Mutating a nanobody against an SCP2 sterol-binding protein

The target, an SCP2 sterol-binding domain-containing protein from Acidithiobacillus: MERFLSIPWMEAYAAHCSADEALAAALKGFNASIEYGWLDTDYPNVYLTLVNGLPHGVTETLPKKAQLRVHASRETWMRIHQRELSGKKAFLTQQLQFRGSMLTLLKYMDPFNATFRRMGDIPANF

The starting nanobody: QVQLQESGGGLVQAGGSLRLSCAASGRTSSLFAMGWFRQAPGKEREFVATVTSRSGYTVYADFVKGRFTLSRDNAKNMVYLQMNSLKPEDTAVYYCGAKGGGRVNVRVGFYDYWGQGTQVTVSS

The site centres on a target helix running from Ile7 to Ala19, whose alanines offer a shallow nonpolar surface. Beside it lie strand residues Leu54 to Val58 and a loop bearing Ile122. The binder reaches this site mainly through its CDR2 and CDR3 loops. Numbering is sequential along each chain, not by an antibody scheme. However plausible, all structures and binding effects here are predictions, not measurements.

1. What does F110L in CDR3 do? Prediction: It is expected to hurt badly. Binder Phe110 rests against target His56, whereas the leucine variant cannot be placed reliably on the target. Branched leucine may fit poorly where a flat ring lies. The starting design remains the template, the best design so far.

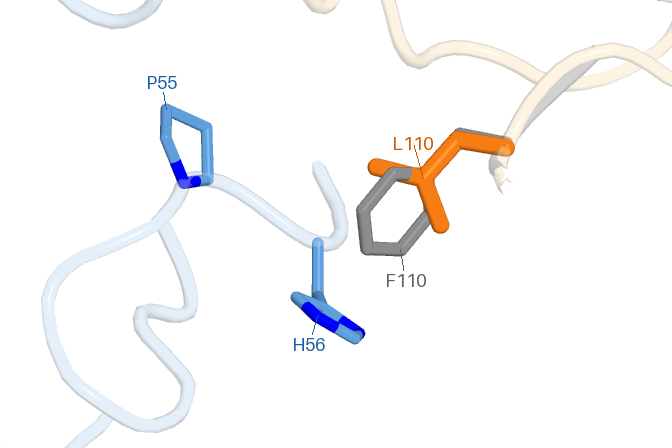
F110L laid onto the template's pose near target Pro55 and His56, with the old side chain gray, the new one orange and target residues blue. These views use one predicted model apiece and draw its polar contacts as dashes; the description keeps to bonds found in a majority of the models.

2. How does R103Q in CDR3 fare? Prediction: It is expected to help, and joins the template. Neutral glutamine keeps arginine's contact with target His56, while binder Val104 gains a backbone hydrogen bond to target Ala15. Positive charge appears unnecessary here.

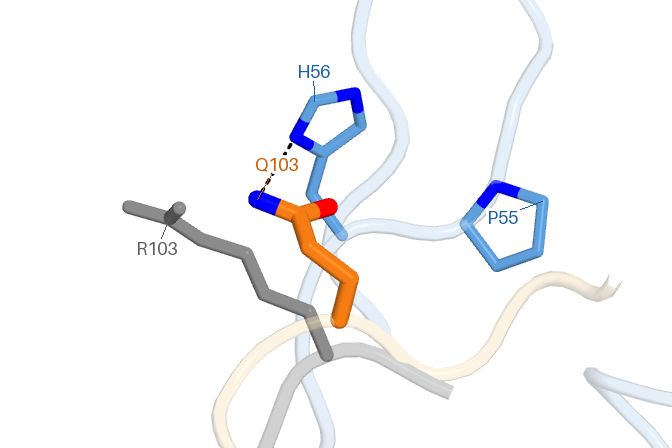
R103Q beside target Pro55 and His56.

3. What follows from T52V in CDR2? Prediction: This mutation is expected to help and is kept. Threonine only grazes target Ala15, and valine grazes both Ala15 and Glu11. Binder Arg54 gains packing against target Glu11, although the new Val104 hydrogen bond and binder Ser55's contact with target Glu2 disappear. Replacing a hydroxyl with a methyl may act indirectly, by settling the loop.

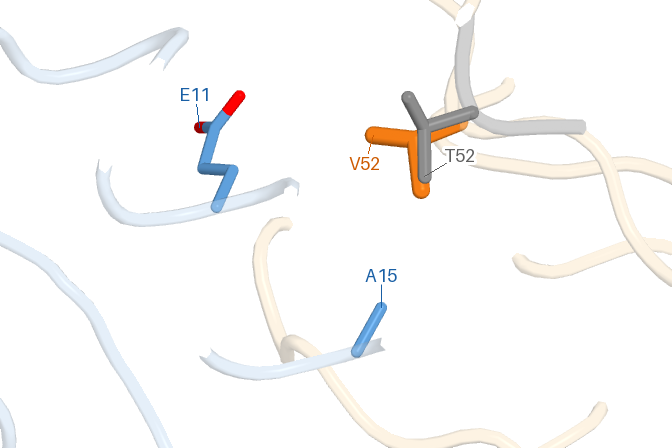
T52V beside target Glu11 and Ala15.

4. What does Y57I in CDR2 do? Prediction: It is expected to hurt, so the template stands. Binder Tyr57 lies against target Ala12, His16 and Ile122 and hydrogen-bonds to His16. Isoleucine retains only Ala12 and Ile122, and binder Asp62 ends up near the similarly charged target Asp20. Either change could contribute.

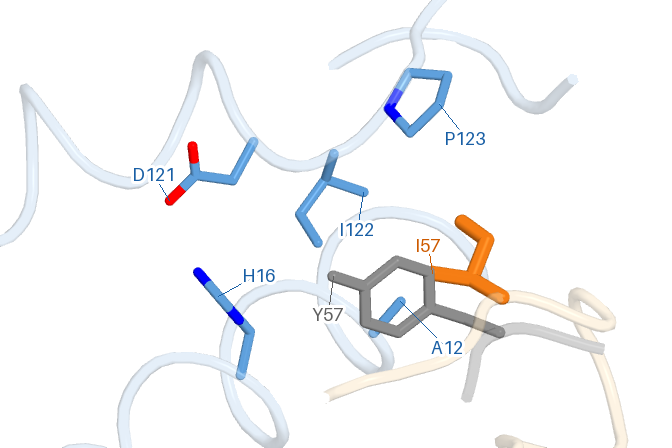
Y57I among target Ala12, His16 and Ile122.

5. How does Y57D fare? Prediction: Aspartate is expected to hurt severely. Tyrosine's contacts give way to no dependable binding arrangement. A short, charged side chain probably suits the nonpolar target Ala12 and Ile122 poorly.

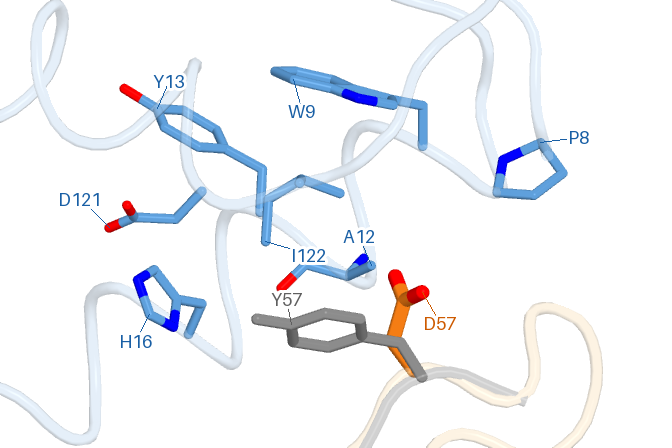
Y57D laid onto the template's pose near target Ala12, His16 and Ile122.

6. What happens with R54N in CDR2? Prediction: The change is expected to hurt. Binder Arg54 touches target Ile7, Pro8 and Glu11, forming a salt bridge with the last. Asparagine offers only a hydrogen bond to Glu11, and binder Ser55 loses target Pro8. Both reach and charge seem useful.

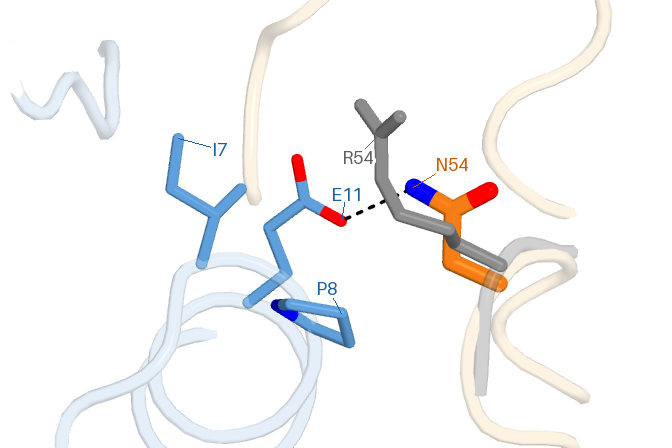
R54N beside target Ile7, Pro8 and Glu11.

7. What is the effect of S55E in CDR2? Prediction: It is expected to hurt greatly. Serine sits against target Pro8, but glutamate meets target Glu2, bringing negative charges together. Binder Arg54 also loses its packing on target Pro8 and Glu11 and its salt bridge. These costs apparently outweigh new contacts by binder Val52 and Val104.

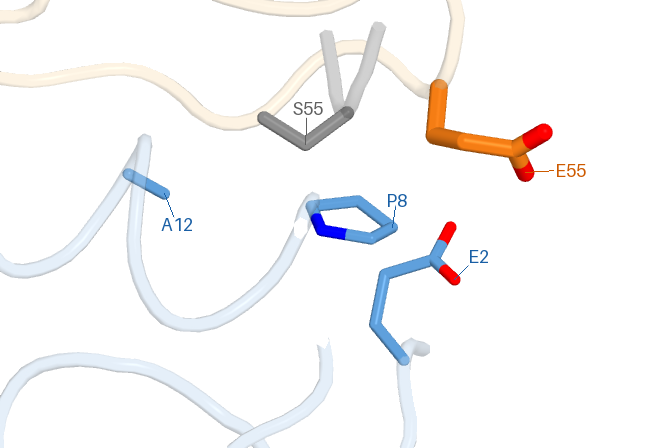
S55E near target Glu2, Pro8 and Ala12.

8. How does V59A in CDR2 fare? Prediction: Alanine is expected to hurt. Valine covers target Ala15 and His16, while alanine merely brushes Ala19. Binder Ser55, Val104 and Val106 lose contacts too, though Asn105 gains packing. Valine's bulk may help seat the binder on the helix.

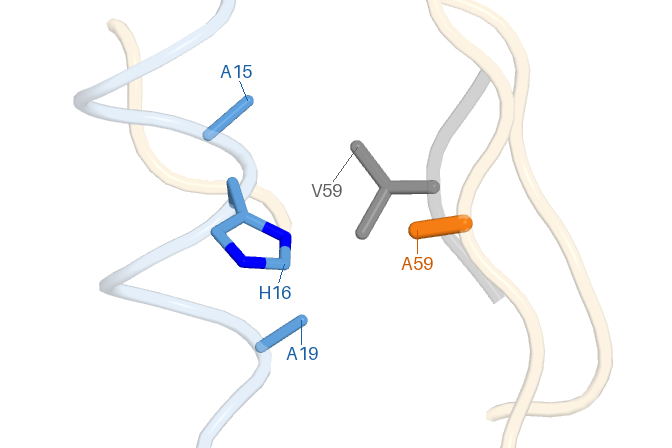
V59A near target Ala15, His16 and Ala19.

9. What does Y57R do? Prediction: It is expected to hurt substantially. With arginine replacing the ring that meets target Ala12, His16 and Ile122, no convincing complex emerges. Together with Y57D, this suggests that the patch disfavors either charge.

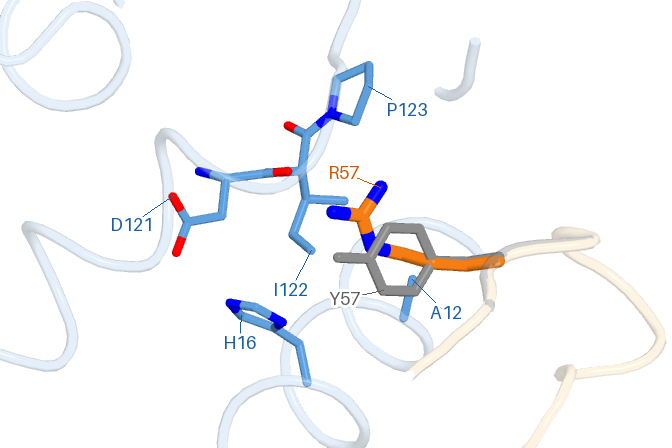
Y57R laid onto the template's pose near target Ala12, His16 and Ile122.

10. What follows from Y111I in CDR3? Prediction: It is expected to help, and enters the template. Neither side chain touches the target consistently. Elsewhere, binder Phe32, Val104 and Asn105 gain contacts with target Ala15, Gly57 and Ser18, respectively, while Val104 and Val106 give up some packing on the helix. CDR3 may be shifting, but no direct contact explains the gain.

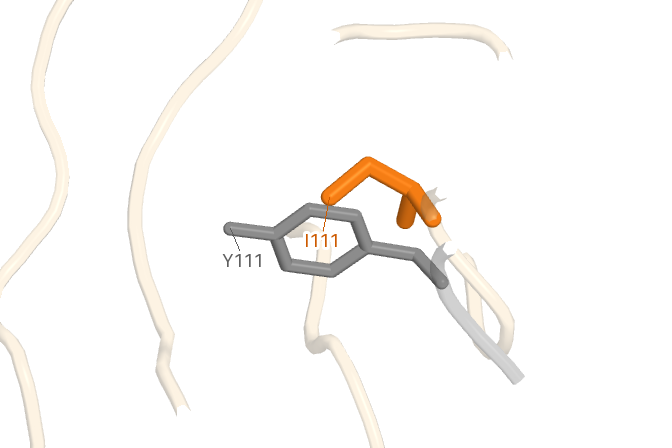
Y111I, with no target residue close enough to draw.

11. How does R107Q in CDR3 fare? Prediction: This mutation is expected to hurt. Glutamine preserves arginine's hydrogen bond to the target Ser18 backbone and its contact with Leu54. It loses the packing on Ser18 and a salt bridge to target Glu21, which probably accounts for the cost.

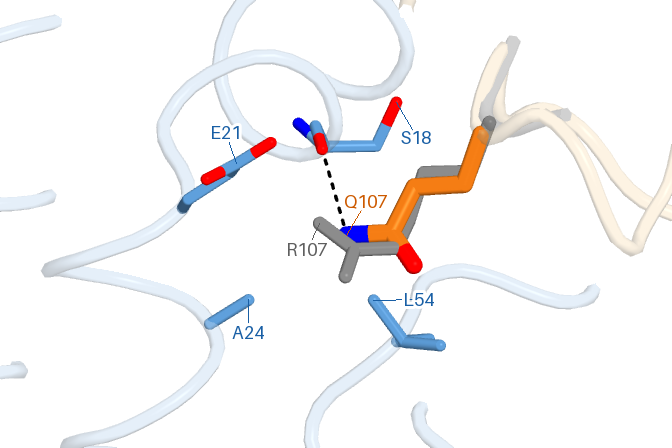
R107Q beside target Ser18, Glu21 and Leu54.

12. What happens with V106Q in CDR3? Prediction: Glutamine is expected to hurt badly. Both residues touch target Ala15, but valine's backbone hydrogen bond to target Ser18 gives way to a bond with the Ala15 backbone. Binder Phe32 also loses Ala15. The longer, polar side chain may displace a closely fitted loop.

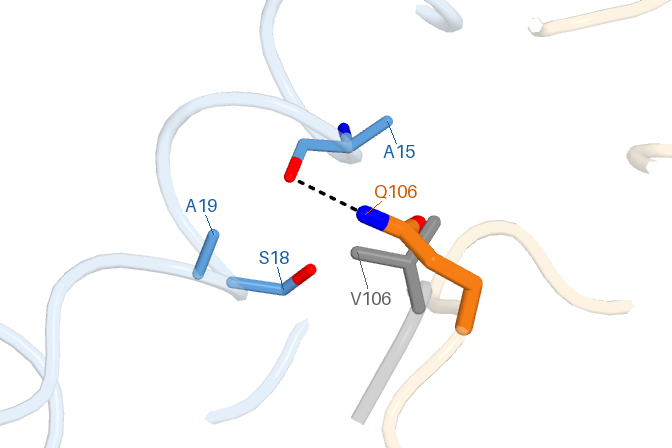
V106Q near target Ala15, Ser18 and Ala19.

13. What is the effect of R107F? Prediction: It is expected to hurt severely, leaving the binder's placement uncertain. Phenylalanine could in principle lie against target Leu54, but its ring cannot reproduce arginine's polar bonds to target Ser18 and Glu21. That may explain why it fares worse than glutamine.

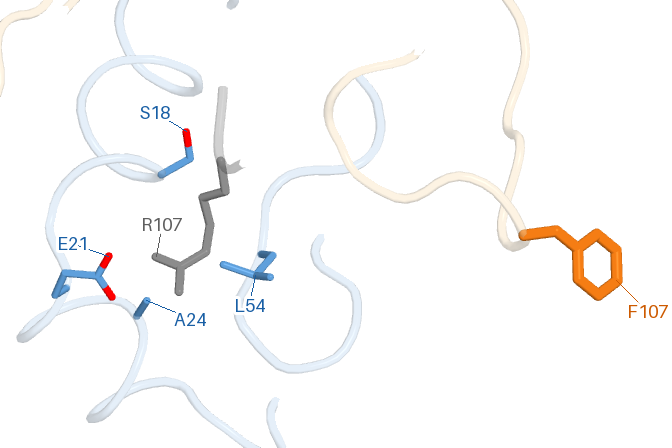
R107F laid onto the template's pose near target Ser18, Glu21 and Leu54.

14. What does Y57I do on the current template? Prediction: Here it is expected to help, and is kept. Isoleucine holds target Ala12 and Ile122 while giving up His16 and Pro123, and binder Asp62 again nears target Asp20. This time, binder Val52 gains target Ala12 and binder Ser55 gains target Glu2. Only Y111I separates this template from that of trial 4, so the reversal suggests that a CDR3 mutation can alter what fits in CDR2.

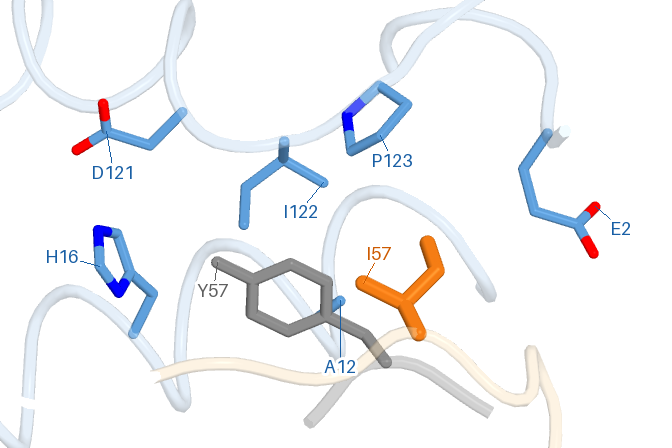
Y57I among target Ala12, His16, Ile122 and Pro123.

15. How does S55R fare? Prediction: Arginine is expected to hurt greatly. It keeps serine's contacts with target Glu2 and Pro8 and adds a salt bridge to Glu2. However, binder Phe32, Arg54 and Ile57 lose target Ala15, Pro8 and Ile122, respectively. Given S55E, bulk seems to be the problem, whatever the charge.

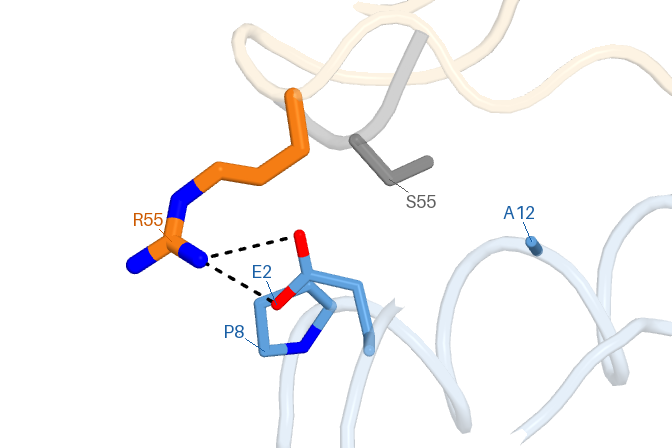
S55R near target Glu2, Pro8 and Ala12.

16. What follows from F110M? Prediction: It is expected to make little difference, and the template keeps phenylalanine. The ring meets target Leu54 and His56, whereas methionine makes no lasting contact. Those contacts thus seem dispensable here, and they do not explain the cost of leucine on the starting design.

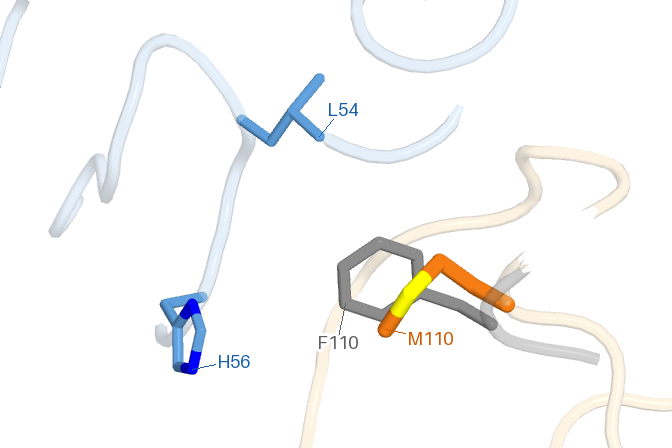
F110M near target Leu54 and His56.

17. What does V106L do? Prediction: Leucine is expected to hurt. It retains valine's contact with target Ala15 and backbone hydrogen bond to Ser18. Yet binder Gln103, Val104 and Asn105 lose packing on target His56, Gly57 and Ser18, respectively, as Val104 regains target Glu11. Even nonpolar bulk may push the loop out of place.

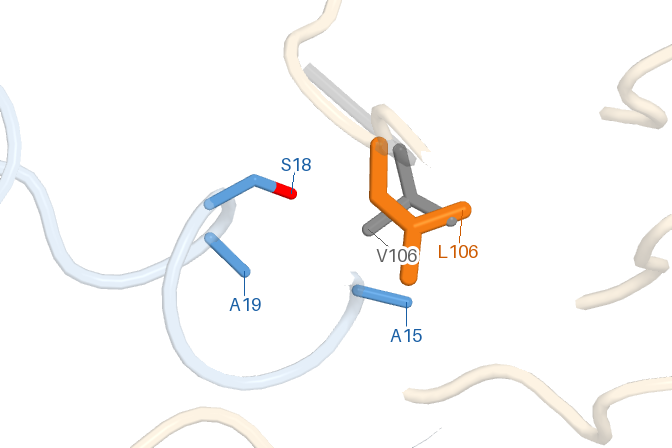
V106L near target Ala15, Ser18 and Ala19.

The best design carries T52V, Y57I, R103Q and Y111I, and is predicted to bind far better than the start: QVQLQESGGGLVQAGGSLRLSCAASGRTSSLFAMGWFRQAPGKEREFVATVVSRSGITVYADFVKGRFTLSRDNAKNMVYLQMNSLKPEDTAVYYCGAKGGGQVNVRVGFIDYWGQGTQVTVSS

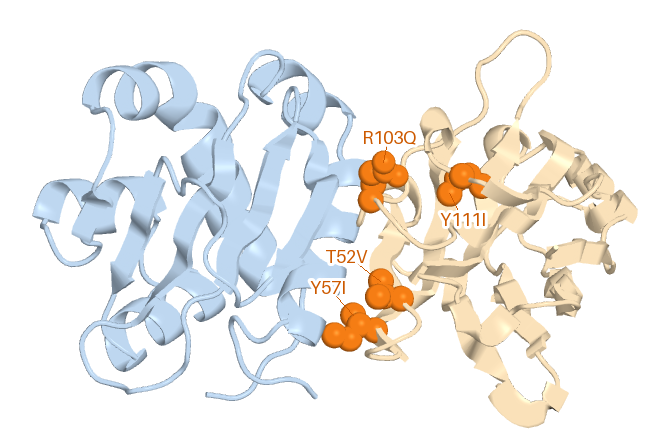
The final complex, with the target pale blue, the binder pale orange and side chains that differ from the start as orange spheres.

What does this target want from a binder? In CDR2, the predictions favor a long, positive Arg54 reaching target Glu11, a small Ser55 beside target Pro8, and nonpolar Val52, Ile57 and Val59 over target Ala12, Ile122 and His16. In CDR3, they favor neutral Gln103 against target His56, compact Val106 against target Ala15 with its backbone bonded to Ser18, and Arg107 engaging target Ser18 and Glu21. Binder Ile111 appears to help indirectly, and isoleucine beats tyrosine at position 57 only in its presence.

The predictions disfavor charge at binder position 57, larger side chains at 55 and 106, shorter ones at 54 and 59, and loss of arginine at 107. Position 110 tolerates methionine, although leucine fares badly in the one setting tried. A new salt bridge or hydrogen bond is not enough when neighboring contacts are lost.